Engineer: A lone phenylalanine sits beside an aspartate in the site we're considering, on an AAA family ATPase from Leisingera.

The target sequence, possibly one domain of the protein, is: MKAAIILTGLPGSGKSALGHVLARQLSWPCLDRDDFLEALSVRAADATPEQRRRLEQECDRLFQTAAEALSHCVLVAQWQPRVGAAGFGTPAGWLQQYETLVEVHCACSAEVAAERFGSAKRRLEDLSSRGDVLKWLQVLEAGYPLQAGRLISVPCGLEFDAEQLGRALAAELAET

The starting minibinder, 72 residues long, is: SESSNENFRKKVKPLIKMILELVEEKEDLDDEELEEEAEKEAEEVLGENDEQYEELKAIFKAVAADIIKEFR

Modelled complex:
Amino acid sequence: MKAAIILTGLPGSGKSALGHVLARQLSWPCLDRDDFLEALSVRAADATPEQRRRLEQECDRLFQTAAEALSHCVLVAQWQPRVGAAGFGTPAGWLQQYETLVEVHCACSAEVAAERFGSAKRRLEDLSSRGDVLKWLQVLEAGYPLQAGRLISVPCGLEFDAEQLGRALAAELAET
Amino acid sequence: SESSNENFRKKVKPLIKMILELVEEKEDLDDEELEEEAEKEAEEVLGENDEQYEELKAIFKAVAADIIKEFR
Repeated sequence: MKAAIILTGLPGSGKSALGHVLARQLSWPCLDRDDFLEALSVRAADATPEQRRRLEQECDRLFQTAAEALSHCVLVAQWQPRVGAAGFGTPAGWLQQYETLVEVHCACSAEVAAERFGSAKRRLEDLSSRGDVLKWLQVLEAGYPLQAGRLISVPCGLEFDAEQLGRALAAELAET
Repeated sequence: SESSNENFRKKVKPLIKMILELVEEKEDLDDEELEEEAEKEAEEVLGENDEQYEELKAIFKAVAADIIKEFR
């Protein structure tokens, strides 16, 4: 039986850290799209915009290929939102192949995400103003959660017992 | 935390990089030969006793085949 847990939320929402905690509790592989992009980017330091676009597409395909090779996994990506931001993010349509699909959504406002995203990701200096970042995140916020499977929303910026959530998921999923 | 997931994550990037290097270096091999060479090199990096060894191996085989067909 094929099963996946996907992590959704804005950039800066903490979805990657949560995904790795959940994967640890489940003893499931955790695939993080950023790791695939980093590996591919080693040979693309001087990439043109067209080469960068092709690299992003190949990254998305390899991420999907890796996930499809597994019977169960935790998937961390910046998923293509339900609405808005056309062409942005990792395509999510292939997630429909999973018999068991859980979406764990890190609920974080665009304002909170912008503050955390700016302080943690200095490469956002390419977005030339904080107003541009906030506006972009507001567009993305409307596109999540994906509602791609059974939805669990968790608070962003508040400490919650992620390990207990992982243990609860592990117990639930072991029954299937 | 040095869980099995952290070890898993640490292996994925080097395996992808290895495949990319192999495709560049072994232009003479056909796809099937290249896949065999990639598997051989992966077995040297993946210890049989690695946690999640079978999952890493499955990912590697699928990803290698995909890269070989698309990056050449």

How do they meet?

Analyst: Every structure and outcome here is computed, so the verdicts reflect predicted interfaces and no measured affinities. That phenylalanine is target F36, which lies against V12 and I16 in the binder's first helix. The same helix reaches target P29 and L31 and the acidic D35 and E38. The binder's third helix runs along the target from E58 to L70.

Engineer: If you tried E55D/F71Y in the binder, what would you anticipate?

Analyst: Essentially no change in predicted binding. Both substitutions are conservative and sit in the third helix. The shorter acid still touches target P29 and L70, and tyrosine meets target E58 as phenylalanine does. Binder L20 loses contact with target L40. The starting sequence remains the working design.

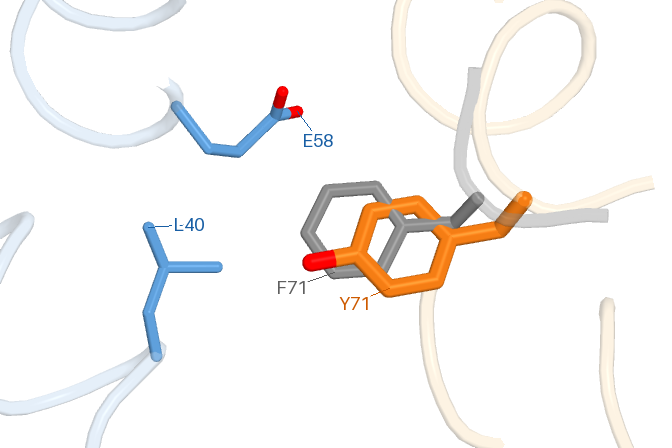
F71Y near target L40 and E58, with the old side chain gray, the new one orange and target residues blue. Throughout, dashed lines are the polar contacts of just the one model drawn; the text follows the consensus of the predictions, so the two can differ.

Engineer: Tell me what F8W/I59N does to affinity.

Analyst: Lowers it sharply, by prediction. Binder F8 rests against target P29 and L31, and binder I59 against target A66 and L70. The candidate has no reliable placement, so its contacts are unknown. A bulkier ring or a polar amide could disrupt these nonpolar patches, but their effects can't be separated.

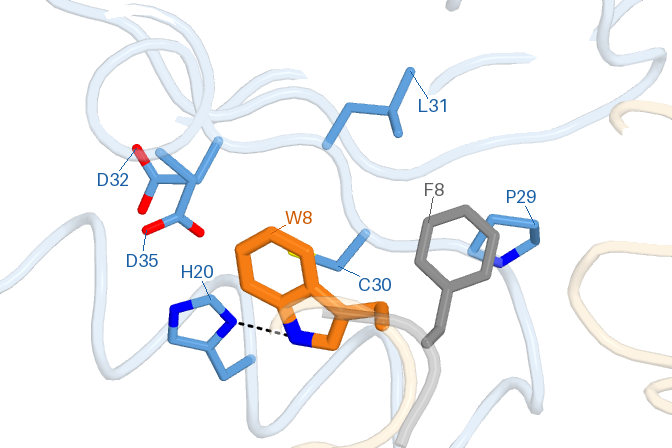
F8W with target P29, C30, L31 and nearby residues.

Engineer: Does E55R/I59K bind more tightly than the working design?

Analyst: No, it's predicted to bind far less tightly. The original residues both touch target L70, and this candidate can't be docked with confidence. A lysine charge at the nonpolar spot beside target A66 is a plausible cause, though the arginine may contribute.

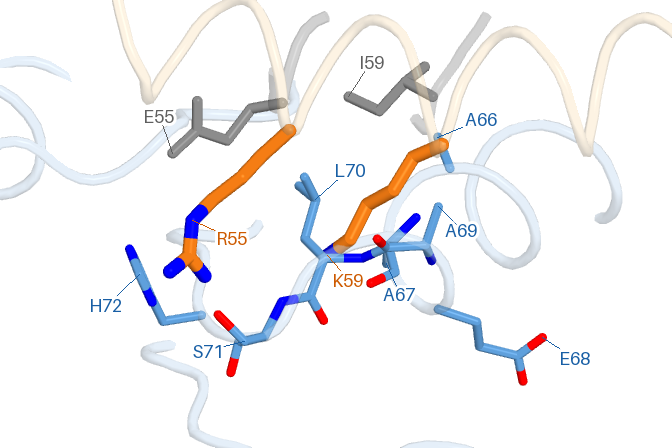
I59K and E55R laid onto the earlier design's pose, near target A66, L70 and H72.

Engineer: I'm worried E55R/E70A might wreck binding. Should I be?

Analyst: Yes, binding is predicted to worsen, though less severely. Binder R55 keeps the contacts with target P29 and L70 and adds hydrogen bonds to target H72 and the S27 backbone. At binder position 70, alanine touches target E58 instead of R61, while binder I16 gains target L40. The contacts alone don't explain the decline.

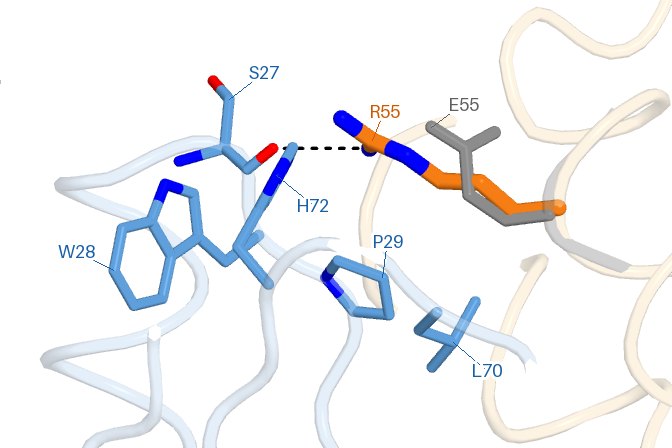
E55R among target S27, W28, P29, L70 and H72.

Engineer: Is K17R/E70L worth synthesizing if my goal is tighter binding?

Analyst: Yes, likely worth it: predicted binding improves, and this becomes the working design. In the first helix, R17 stays against target A39, gives up V42 and hydrogen-bonds to the target's E38 backbone. In the third, leucine keeps target R61 and adds E58. It may help to replace an acid near E58 with a group that can lie along the carbon stems of charged residues, but neither substitution is tested alone.

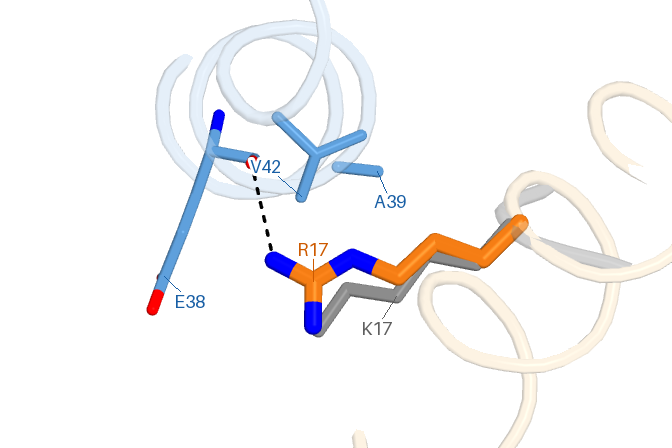
K17R beside target E38, A39 and V42.

Engineer: What would you anticipate from R9Q/R17H?

Analyst: A decline in predicted binding. Glutamine at binder position 9, in the first helix, preserves the hydrogen bond to target H20 but loses the salt bridge to D35. Histidine moves the backbone hydrogen bond from target E38 to A39 and touches V42. Removing positive charge from an acidic neighborhood may be the cost.

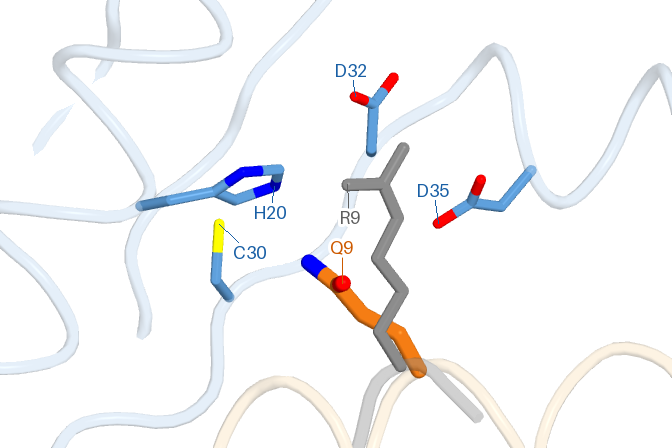
R9Q with target H20, C30, D32 and D35.

Engineer: Tell me what A58R/L70S does to affinity.

Analyst: Lowers it, in the prediction. Binder A58, in the third helix, only grazes target A69, whereas arginine hydrogen-bonds to that backbone. Serine trades leucine's packing against target E58 and R61 for a hydrogen bond to R61. Binder D66 also loses target T65 and comes near the like-charged E58, and binder F71 loses target R43. The new hydrogen bonds apparently don't compensate.

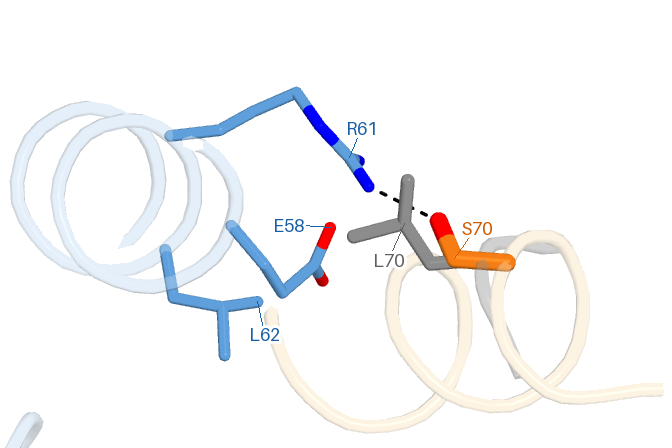
Binder L70S beside target E58, R61 and L62.

Engineer: Does K13Y/R17H bind more tightly than the working design?

Analyst: No, less tightly, as modelled. Tyrosine, in the first helix, still lies against target E38 and A39, but can't replace lysine's salt bridge to E38. Histidine again bonds to the target's A39 backbone in place of E38, and binder F71 loses target R43. Giving up both polar links to E38 may account for it.

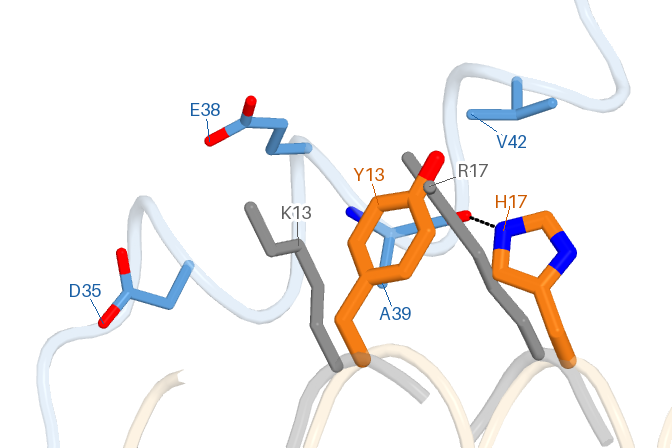
K13Y and R17H along target D35, E38, A39 and V42.

Engineer: Should I worry about S4Y/K13R?

Analyst: Yes, binding is predicted to worsen. Binder S4 has no consistent partner, while tyrosine reaches target S27, W28 and P29. Arginine keeps the salt bridge to target E38 and adds one to D35. These gains leave the result unexplained: a busier interface need not be a better one.

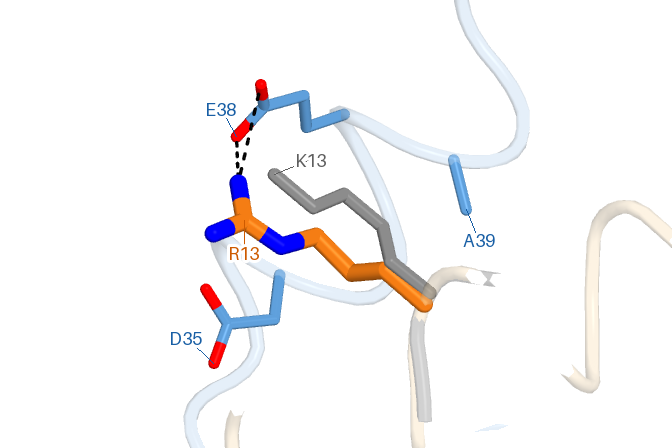
K13R near target D35, E38 and A39.

Engineer: Is R17K/V63T worth making for tighter binding?

Analyst: No, it's expected to bind worse. Lysine still touches target A39 but lacks arginine's hydrogen bond to the E38 backbone. Threonine, in the third helix, keeps target A66 and adds L62, bringing a hydroxyl to a nonpolar surface. Either substitution could be responsible.

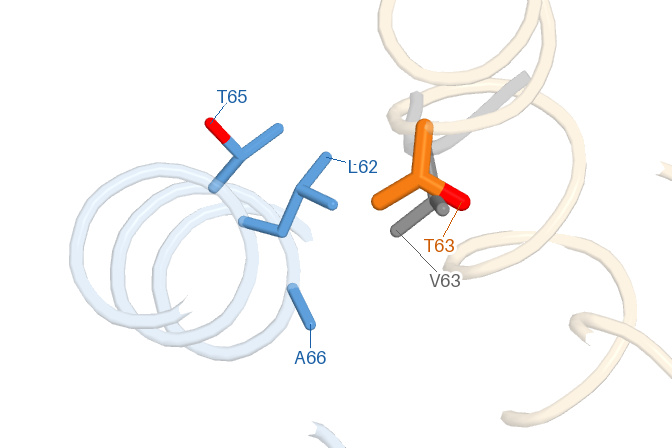
V63T with target L62, T65 and A66.

Engineer: If you tried K13L/R17Y, what would you expect?

Analyst: A decline in computed binding. Leucine keeps only target A39, and tyrosine lies against target A39 and V42. Both the salt bridge and the backbone hydrogen bond to target E38 disappear, again suggesting that this stretch prefers positively charged hydrogen-bond donors.

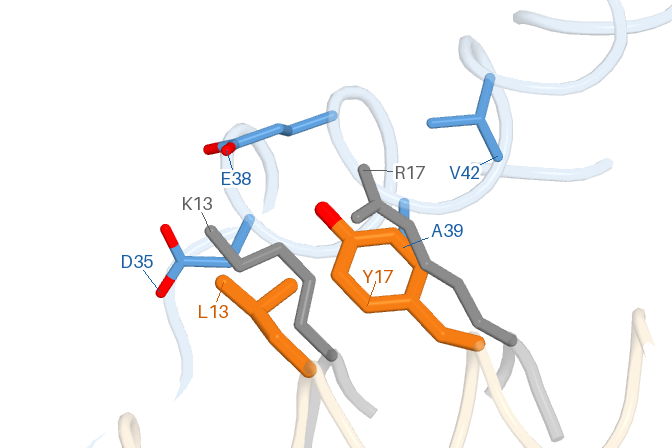
K13L and R17Y beside target D35, E38, A39 and V42.

Engineer: Tell me what N5E/I59V does to affinity.

Analyst: Raises it, by prediction, so both substitutions join the working design. In the first helix, N5 touches target A23, and glutamate extends that to R24 and C30. An acid may suit the nearby arginine, although no salt bridge appears. Valine keeps isoleucine's nonpolar contacts with target A66 and L70. Elsewhere, binder R9 gains target C30, and binder Q52 hydrogen-bonds to the target's S27 backbone. The credit belongs to the pair.

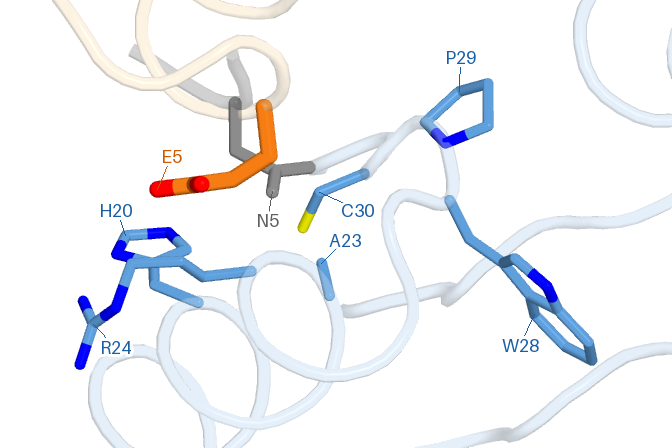
N5E with target A23, R24, C30 and their neighbors.

Engineer: Does E5K/I67L bind more tightly than that?

Analyst: No, the prediction is weaker binding. Lysine loses target A23 and C30 and only brushes R24, perhaps through charge repulsion. Leucine, in the third helix, meets target L62 just as isoleucine does. Binder S3 also loses target R24, and hydrogen bonds to the target's A39 and S27 backbones disappear.

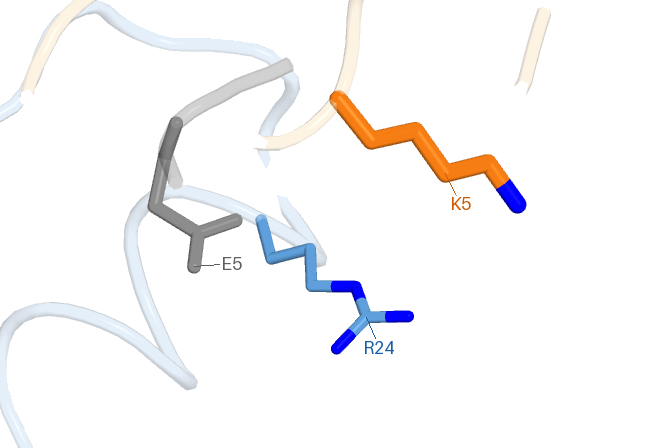
E5K near target R24, with the old binder laid onto the new pose.

Engineer: I'm worried Q52L/D66L might wreck binding. Should I be?

Analyst: No, it's predicted to enhance it, and this becomes the working design. In a binder loop, L52 keeps target P29 but gives up the S27 backbone hydrogen bond. In the third helix, L66 loses aspartate's salt bridge to target R61 and hydrogen bond to T65, and lies across R61, L62 and T65. Polar pairs must compete with water, so broader nonpolar packing may be worth more here, though neither leucine is isolated.

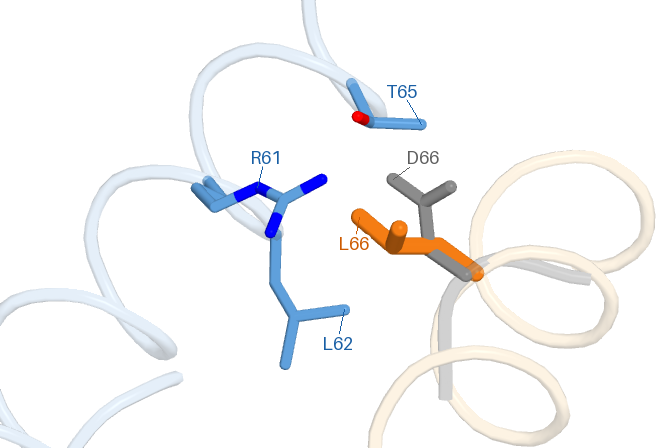
D66L against target R61, L62 and T65.

Engineer: Is E51R/L70F worth synthesizing?

Analyst: No, it probably binds worse, going by the prediction. Binder loop position 51 hardly reaches target S27 with either charge. At binder position 70, leucine now touches only target E58, while phenylalanine adds R61 and L62. Those contacts offer no clear reason for the decline.

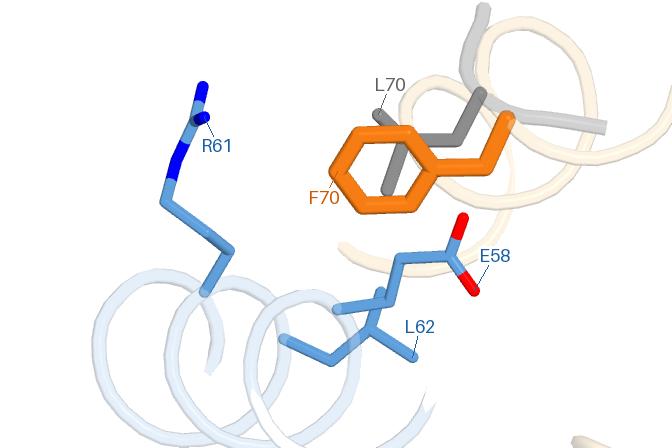
Binder L70F beside target E58, R61 and L62.

Engineer: What outcome would you anticipate for S3E/E51Q?

Analyst: A drop in predicted binding. Neither new loop residue holds a steady contact, so serine's packing against target R24 is lost, although binder E2 moves in there. Binder R17 also loses its hydrogen bond to the target's A39 backbone. Simply adding acid near R24 doesn't appear sufficient.

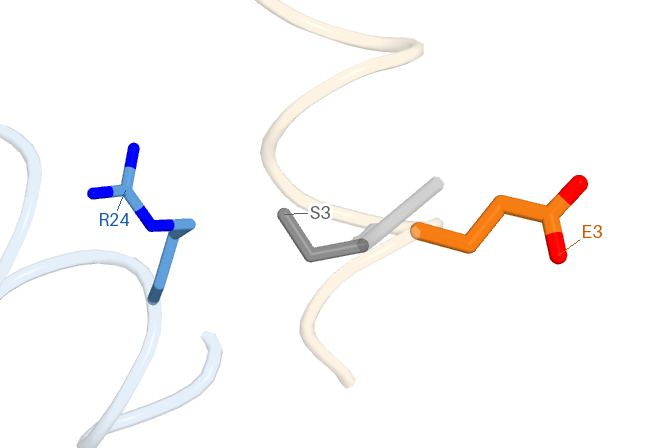
S3E near target R24.

Engineer: Tell me what F8L/L20M does to affinity.

Analyst: Lowers it greatly, as modelled. Both first-helix positions lose a partner: leucine keeps target L31 without P29, and methionine keeps target R43 without L40. Binder R17 also loses its hydrogen bonds to the target backbone. The original shapes may seat this helix at both ends.

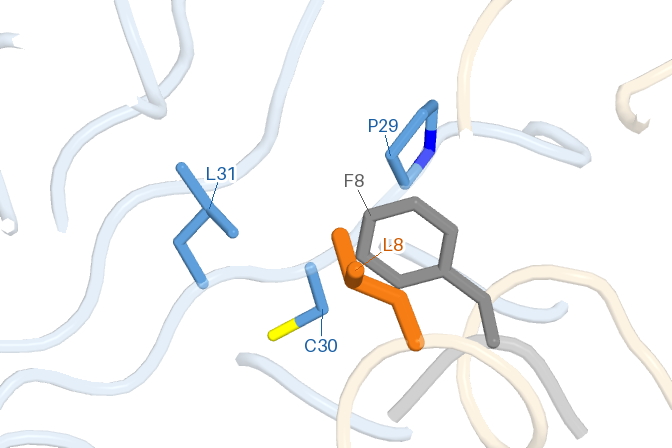
F8L with target P29, C30 and L31.

Engineer: Does E55D/V59D bind more tightly than the working design?

Analyst: No, far less tightly in the prediction, with no trustworthy bound arrangement. The original pair covers target P29, A66 and L70. E55D is tolerated alongside F71Y, so suspicion falls on V59D, which would put a charge against a nonpolar patch. That fits the asparagine and lysine candidates at this position too.

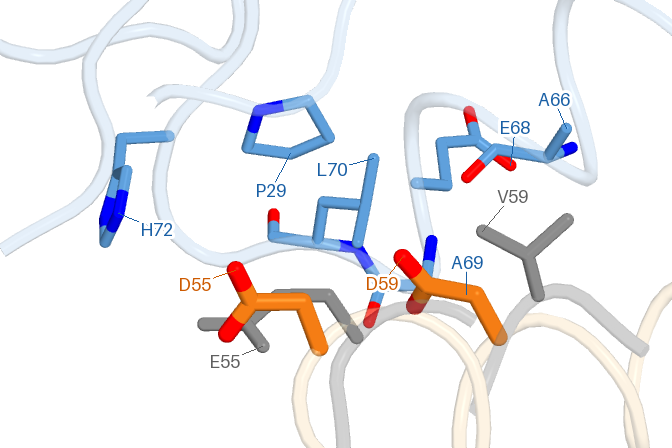
V59D and E55D laid onto the earlier design's pose, near target P29, A66 and L70.

Engineer: Which design comes out best overall?

Analyst: The one carrying N5E/K17R/Q52L/I59V/D66L/E70L. It's predicted to bind far better than the start, with a confidently modelled interface.

Its sequence is: SESSEENFRKKVKPLIRMILELVEEKEDLDDEELEEEAEKEAEEVLGENDELYEELKAVFKAVAALIIKLFR

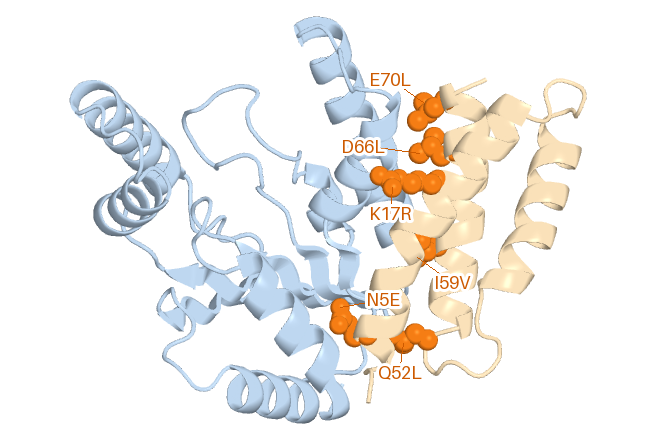
The whole final complex, with the target pale blue, the binder pale orange and side chains that differ from the start as orange spheres.

Engineer: So what does this target want from a binder?

Analyst: The predictions favor a nonpolar face with selected charges around it. On the first helix, that means F8 against target P29 and L31, V12 and I16 against target F36, and L20 against target L40 and R43. Positions 12 and 16 are never varied, so their case rests on contacts alone. The favored charges are binder E5 near target R24, and binder R9, K13 and R17 along the acidic stretch, although R9 ends up touching only target H20.

On the third helix, they favor aliphatic side chains: valine or isoleucine at 59, valine at 63, and leucines at 66 and 70 along the target's E58 to T65 stretch. Binder L52 meets target P29 from the loop.

They disfavor polar or charged residues at binder position 59, resizing F8, and removing the positive charges that face target E38. Extra contacts alone are no guarantee of a gain. Because the substitutions all come in pairs, each single-position preference remains an inference.